Scientist: What is the target?

Colleague: A DUF2019 domain-containing protein from Eubacteriales, possibly just one domain of it. The site is a mostly helical surface with adjoining loops, mixing hydrophobic, polar and charged side chains.

Scientist: The target sequence is MEQVQRLIEEFITACMRLQESEEAGDYKTTNLQYDKLKKIRANLRTIGKHAFEEIIPLISNENIYVRYNAAFSIIPIEPEKARNTLNEIANSRGIIAFTSKMTLQEWDNGNLKFD

The binder is a nanobody, starting as EVQLVESGGGLVQAGGSLRLSCVASGITFTNYATAWYRQPPGNERDWVATIGDDPPHYADSVKGRFTVSRDNAKNTLYLQMNSLEPEDTATYYCWDFLNNIWGQGTLVTVSS

Structure prediction before any mutation:
Amino acid sequence: MEQVQRLIEEFITACMRLQESEEAGDYKTTNLQYDKLKKIRANLRTIGKHAFEEIIPLISNENIYVRYNAAFSIIPIEPEKARNTLNEIANSRGIIAFTSKMTLQEWDNGNLKFD
Amino acid sequence: EVQLVESGGGLVQAGGSLRLSCVASGITFTNYATAWYRQPPGNERDWVATIGDDPPHYADSVKGRFTVSRDNAKNTLYLQMNSLEPEDTATYYCWDFLNNIWGQGTLVTVSS
């Protein structure tokens, strides 16, 4: 529980830093945060399914980057919730809306794979 | 450190050709989706082409003129751009859907 809560807090923090760096055009920091999110997902999977499922509530977070990354992460376990969230983000503005559109496009084409 | 580096951009006359490269380091390209996007000056980013498990697919505006390919041994994604038009002027980016990373971009300018 403490380890899982810490990882979820790190997930949120990484998403907020991702938003800052992407909006500032800092592609190196942006990529670092995406890599950190991948590692957090892997750590949660290693702990267990119950730990990974703690990402699901984050699709309702007030921060759009938290919602995007949570929705992306839960595609394999909650595909309907993920799709609904990705669609909402895709109808918004900015780079994250574009990223969400492309995620949906490649998901529909069968091109997304998950660790 | 994980990064994608685009190269091959430049100034070219309409009707000309360029080949863009995107070299990955710190990750390995796989059969997962990898894509080219572009951002025309003062405009939103547009999708160009994607390659993954299925045959490559393209935006209508570039179909027949652009070819995407991937050389997994060289960890490199390519975009062959032929019959370039001024409307193709943009910064071109690569994206890897498995790792969720972008490249820095390479500028292509097509003069009339």

Numbering runs sequentially along each chain, without an antibody scheme. What kind of evidence is there?

Colleague: All structures and outcomes are computed, and none is measured experimentally. Each mutant is compared with the parent sequence, meaning the best design so far.

Scientist: Take Y32V, in the binder's CDR1. The tyrosine rests against target K113.

Colleague: It ranks about the same, so the parent sequence stays. Valine only grazes K113, which suggests the ring's contact adds little.

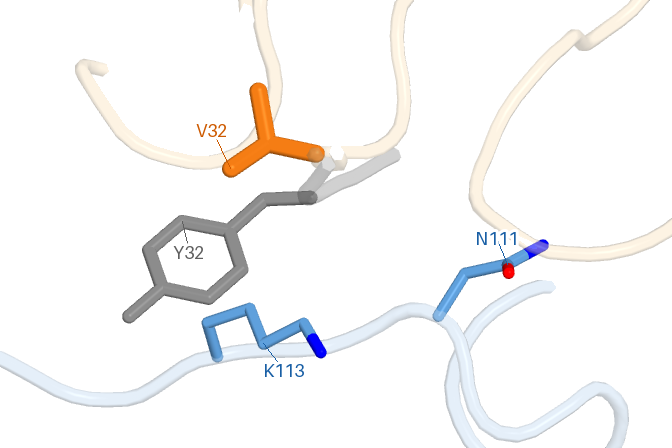
Y32V beside target N111 and K113, with the old side chain gray, the new one orange and target residues blue. Here and below, any dashes link polar atoms that lie close in one sampled model; the text counts only contacts that most of the models share.

Scientist: What about A33Y, also in CDR1? The alanine touches target N111, and their backbones share a hydrogen bond.

Colleague: That is expected to hurt, and no reliable binding pose emerges. A ring may not fit where the two backbones come so close.

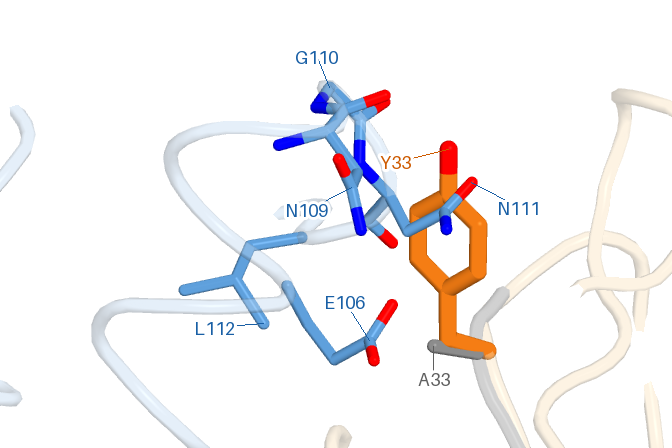
A33Y laid onto the earlier pose, near target E106, N111 and L112.

Scientist: And A33L/D53G? Besides that alanine, it replaces a CDR2 aspartate that forms a salt bridge with target K113.

Colleague: The pair ranks worse, with the binder's placement uncertain. Added bulk or the lost charge could be responsible, but this mutant cannot separate them.

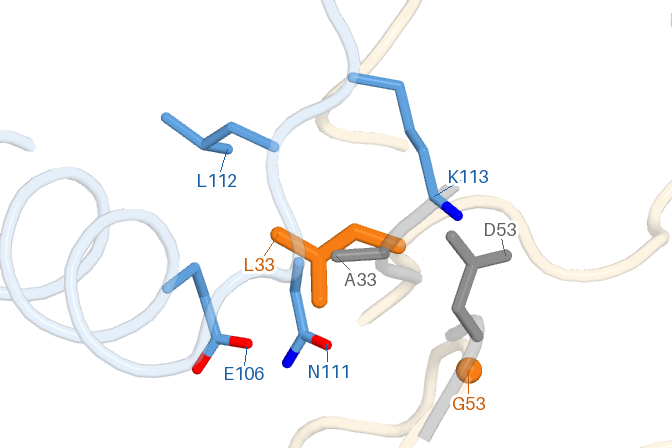
A33L/D53G near target E106, N111 and K113.

Scientist: T50K changes a CDR2 threonine that touches and hydrogen-bonds to target E106.

Colleague: The ranking is essentially unchanged, and the edit is not kept. Lysine makes a salt bridge with target E106, hydrogen-bonds to Q105 and lies against M102. However, the binder shifts and loses contacts elsewhere, including R45 against target F98, which may cancel the gains.

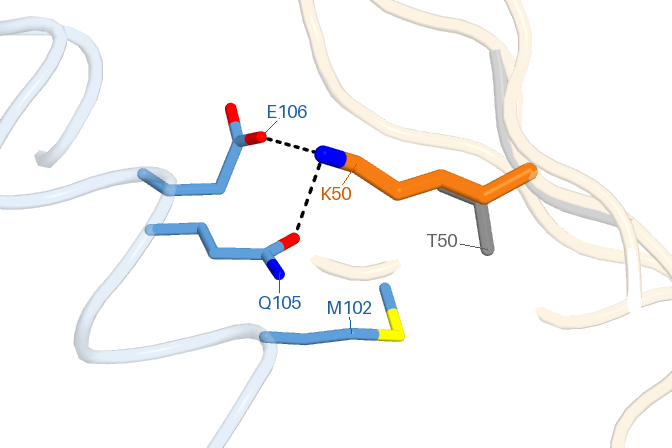
T50K near target M102, Q105 and E106, with the old binder laid onto the new pose.

Scientist: In CDR3, F97 nestles against target M102, E106 and L112. What does F97K do?

Colleague: It ranks worse and yields no dependable pose. Lysine could in principle pair with the glutamate, but it probably cannot replace a ring's broad contact with methionine and leucine.

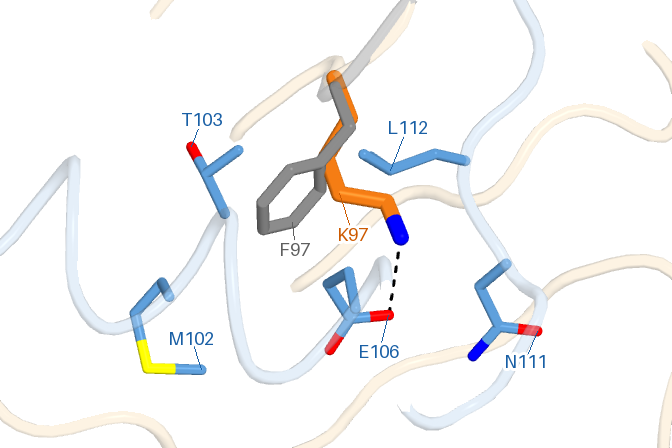
F97K among target M102, E106 and L112.

Scientist: And the opposite charge in that spot, F97D?

Colleague: This too is expected to hurt, and the pose is again unresolved. Aspartate removes the ring and would put a negative charge near target E106. With both charges faring poorly, hydrophobic packing seems to be what matters.

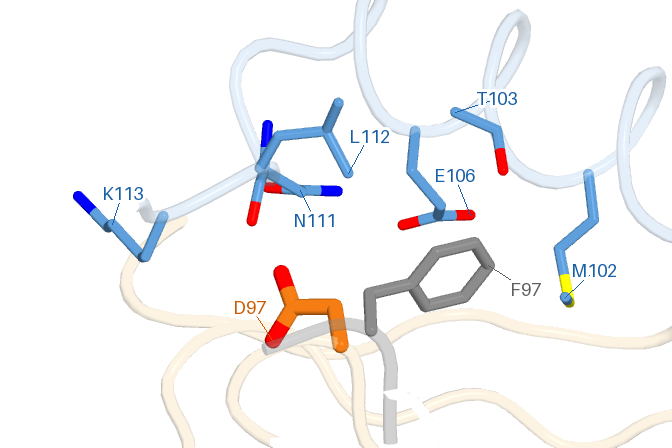
F97D among target M102, E106 and L112.

Scientist: N100Y replaces a CDR3 asparagine lying against target Y34 and F72.

Colleague: The mutant ranks worse, with no trustworthy placement. Aromatic neighbours might seem to invite another ring, but tyrosine may be too broad and rigid for this space.

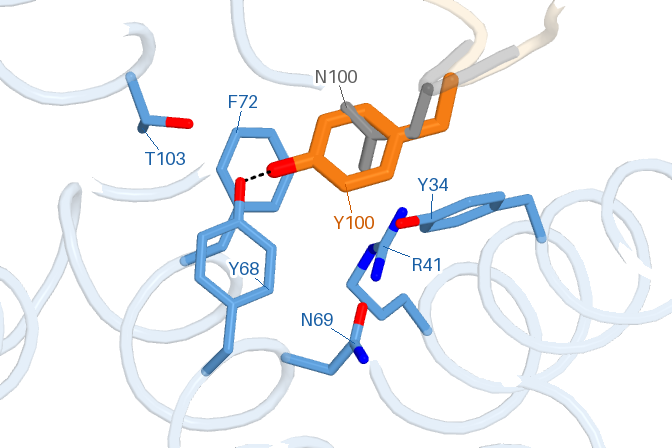
N100Y near target Y34, Y68 and F72.

Scientist: Next door, the binder's N99 hydrogen-bonds to target K38. How does N99Q fare?

Colleague: It ranks level with the parent sequence, which stays. Glutamine keeps the bond to K38, so a slightly longer amide appears to do the same job.

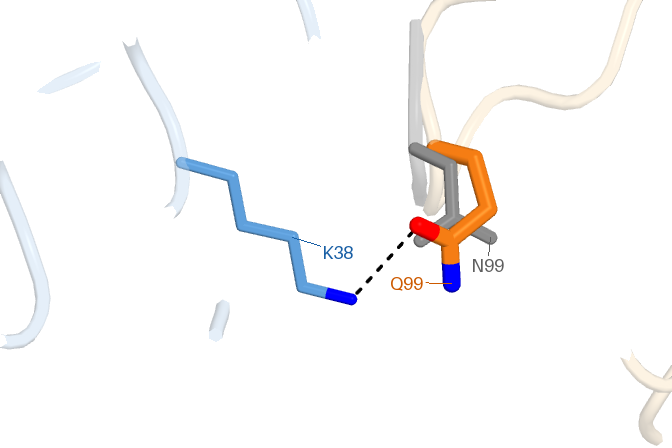
N99Q beside target K38.

Scientist: What about N100K, at the asparagine touching target Y34 and F72?

Colleague: It ranks better and becomes the parent sequence. Lysine lies against target Y34 and Y68, plausibly because its slender, flexible chain can follow the rings while its charged tip stays in water. The pose also shifts: the binder's W47 meets target F98, L98 meets K113, and D54 hydrogen-bonds to Q105, while Y32 leaves K113 and A33 stops packing against N111. The benefit may therefore not be purely local.

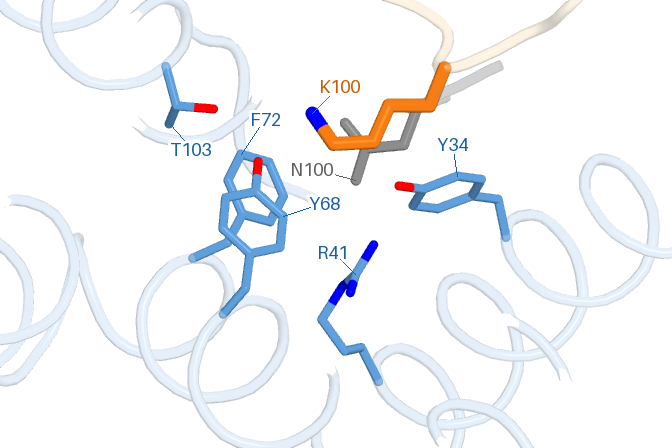
N100K near target Y34, Y68 and F72.

Scientist: In this parent sequence, the binder's A33 touches target E106. What does A33L do alone?

Colleague: It is expected to hurt. Leucine touches both M102 and E106 on the target, so lost contact is no explanation. Considering tyrosine as well, the position seems to prefer a small side chain.

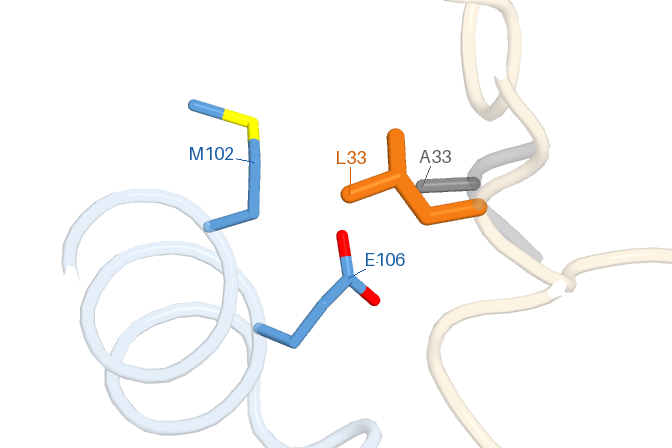
A33L beside target M102 and E106.

Scientist: Consider N99W/K100W. The asparagine has a backbone hydrogen bond with target K38, and the lysine contacts target Y34 and Y68.

Colleague: That mutant ranks far worse, and no convincing pose is found. Two adjacent tryptophans may crowd CDR3, though neither can be blamed individually.

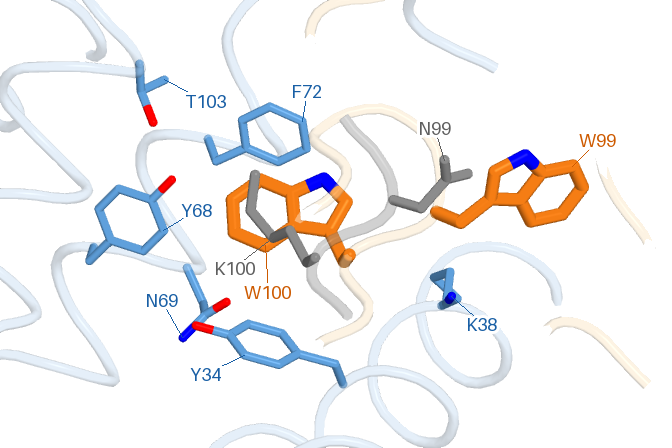
N99W/K100W near target Y34, K38, Y68 and F72.

Scientist: N99Y/I101L changes the same asparagine, plus a CDR3 isoleucine that only brushes the target's N31.

Colleague: The pair is expected to hurt badly, leaving the binder's position uncertain. A ring at 99 or altered branching at 101 might disturb the loop, but the contacts offer no answer.

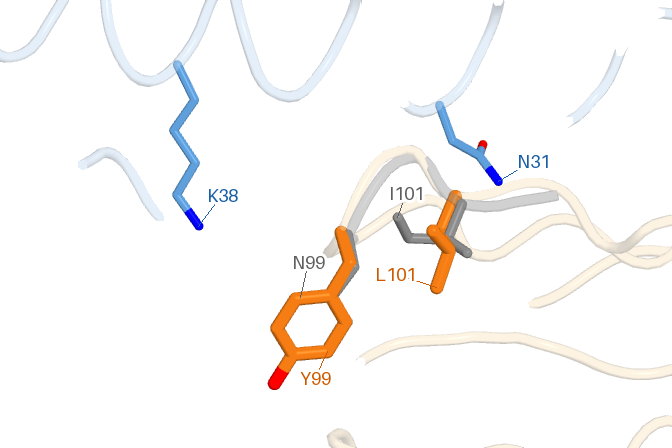
N99Y/I101L near target N31 and K38.

Scientist: How about Y32N/L98D? The CDR1 tyrosine now rests on target N111, and the CDR3 leucine on target K113.

Colleague: This ranks far better, and both edits enter the parent sequence. The binder's D98 keeps the packing against K113 and adds a salt bridge. Its N32 hydrogen-bonds to the same lysine, and its N31 adds a backbone hydrogen bond there, although D54 loses its bond to target Q105. Surrounding a positive residue with acidic and polar partners probably explains the gain, but the credit belongs to the pair.

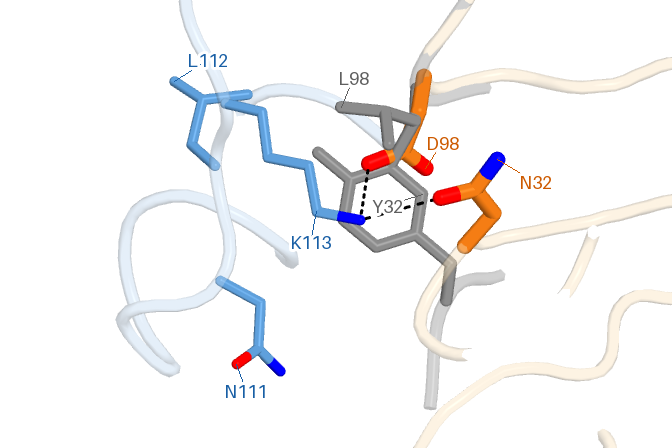
Y32N/L98D near target N111, L112 and K113.

Scientist: K100L replaces the binder lysine, which at this point leans on target Y34.

Colleague: It ranks far worse. Leucine touches target Y34 and F72, as the original asparagine does, but the pose moves. The binder's N31 loses its bond to target K113, and N32 bonds to that residue's backbone instead. Lysine at 100 may favor an orientation that suits those distant contacts.

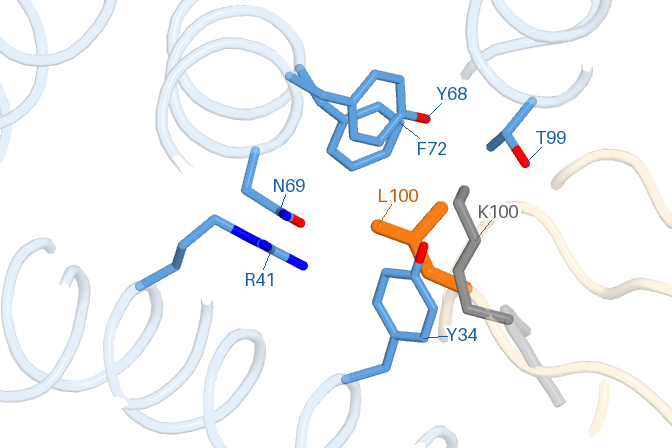
K100L near target Y34, Y68 and F72.

Scientist: In CDR2, G52 has no consistent contact with the target. What happens with G52R?

Colleague: It is expected to help and joins the parent sequence. Arginine forms a salt bridge with target E106 and lies against N111. These gains apparently outweigh its closeness to the positive K113 and the loss of two contacts, binder A33 with E106 and binder D54 with N109.

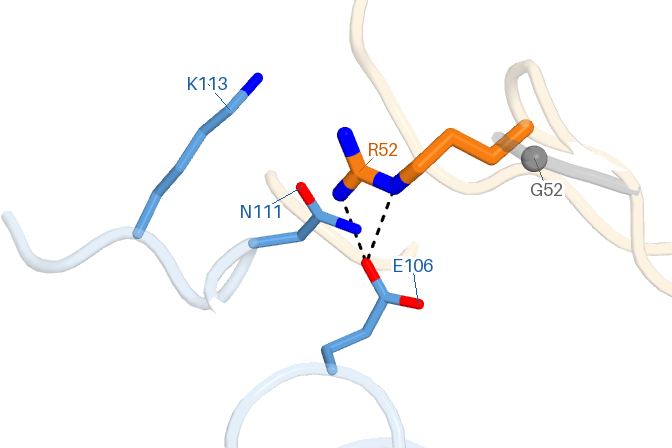
G52R near target E106, N111 and K113.

Scientist: And R52K, replacing that arginine between target E106, N111 and K113?

Colleague: Lysine ranks worse, so arginine stays. The salt bridge and the N111 contact both survive, and the like-charge approach to K113 disappears, so the contacts do not explain the drop. Arginine's flat tip, with more hydrogen-bond donors, may simply fit better.

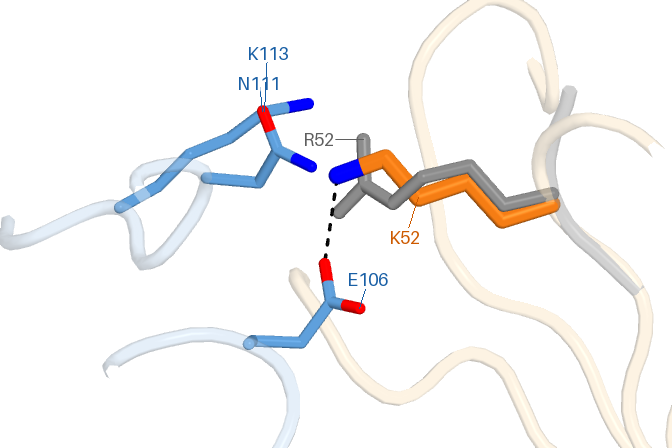
R52K near target E106, N111 and K113.

Scientist: Which design comes out best overall?

Colleague: The one carrying Y32N/G52R/L98D/N100K. It ranks far better than the start, and its interface is predicted with confidence. Its sequence is EVQLVESGGGLVQAGGSLRLSCVASGITFTNNATAWYRQPPGNERDWVATIRDDPPHYADSVKGRFTVSRDNAKNTLYLQMNSLEPEDTATYYCWDFDNKIWGQGTLVTVSS

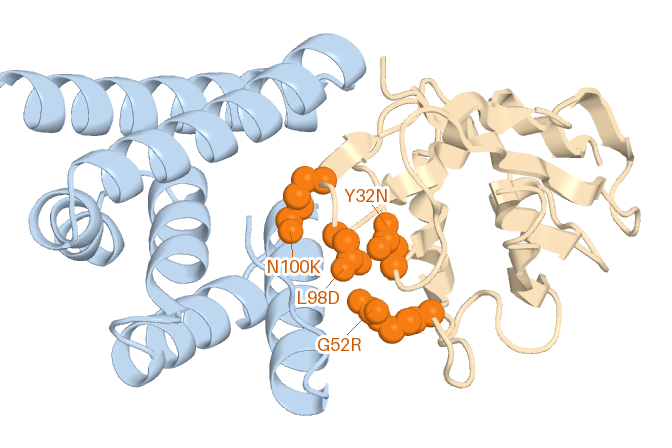
The final complex, with the target pale blue, the binder pale orange and side chains that differ from the start as orange spheres.

Scientist: So what does this target want from a binder?

Colleague: The predictions favor a hydrophobic core with matched charges beside it. The binder's F97 covers target M102, T103, E106 and L112. Its W95 and K100 lie against target Y34, with lysine the best residue tried at 100. Framework residues contribute too, though no edit tests them: Y37 and W47 meet target F98, and W102 contacts target E22, T30, N31 and I95.

For the target's charges, they favor arginine at binder position 52 facing E106, and asparagine at 32 together with aspartate at 98 around K113. Either amide serves at 99, beside target K38.

They disfavor enlarging the binder's A33, replacing F97 with a charged residue, putting tyrosine or leucine at 100, and exchanging R52 for lysine. Aromatics at 99 also fare poorly, though they appear only alongside other edits.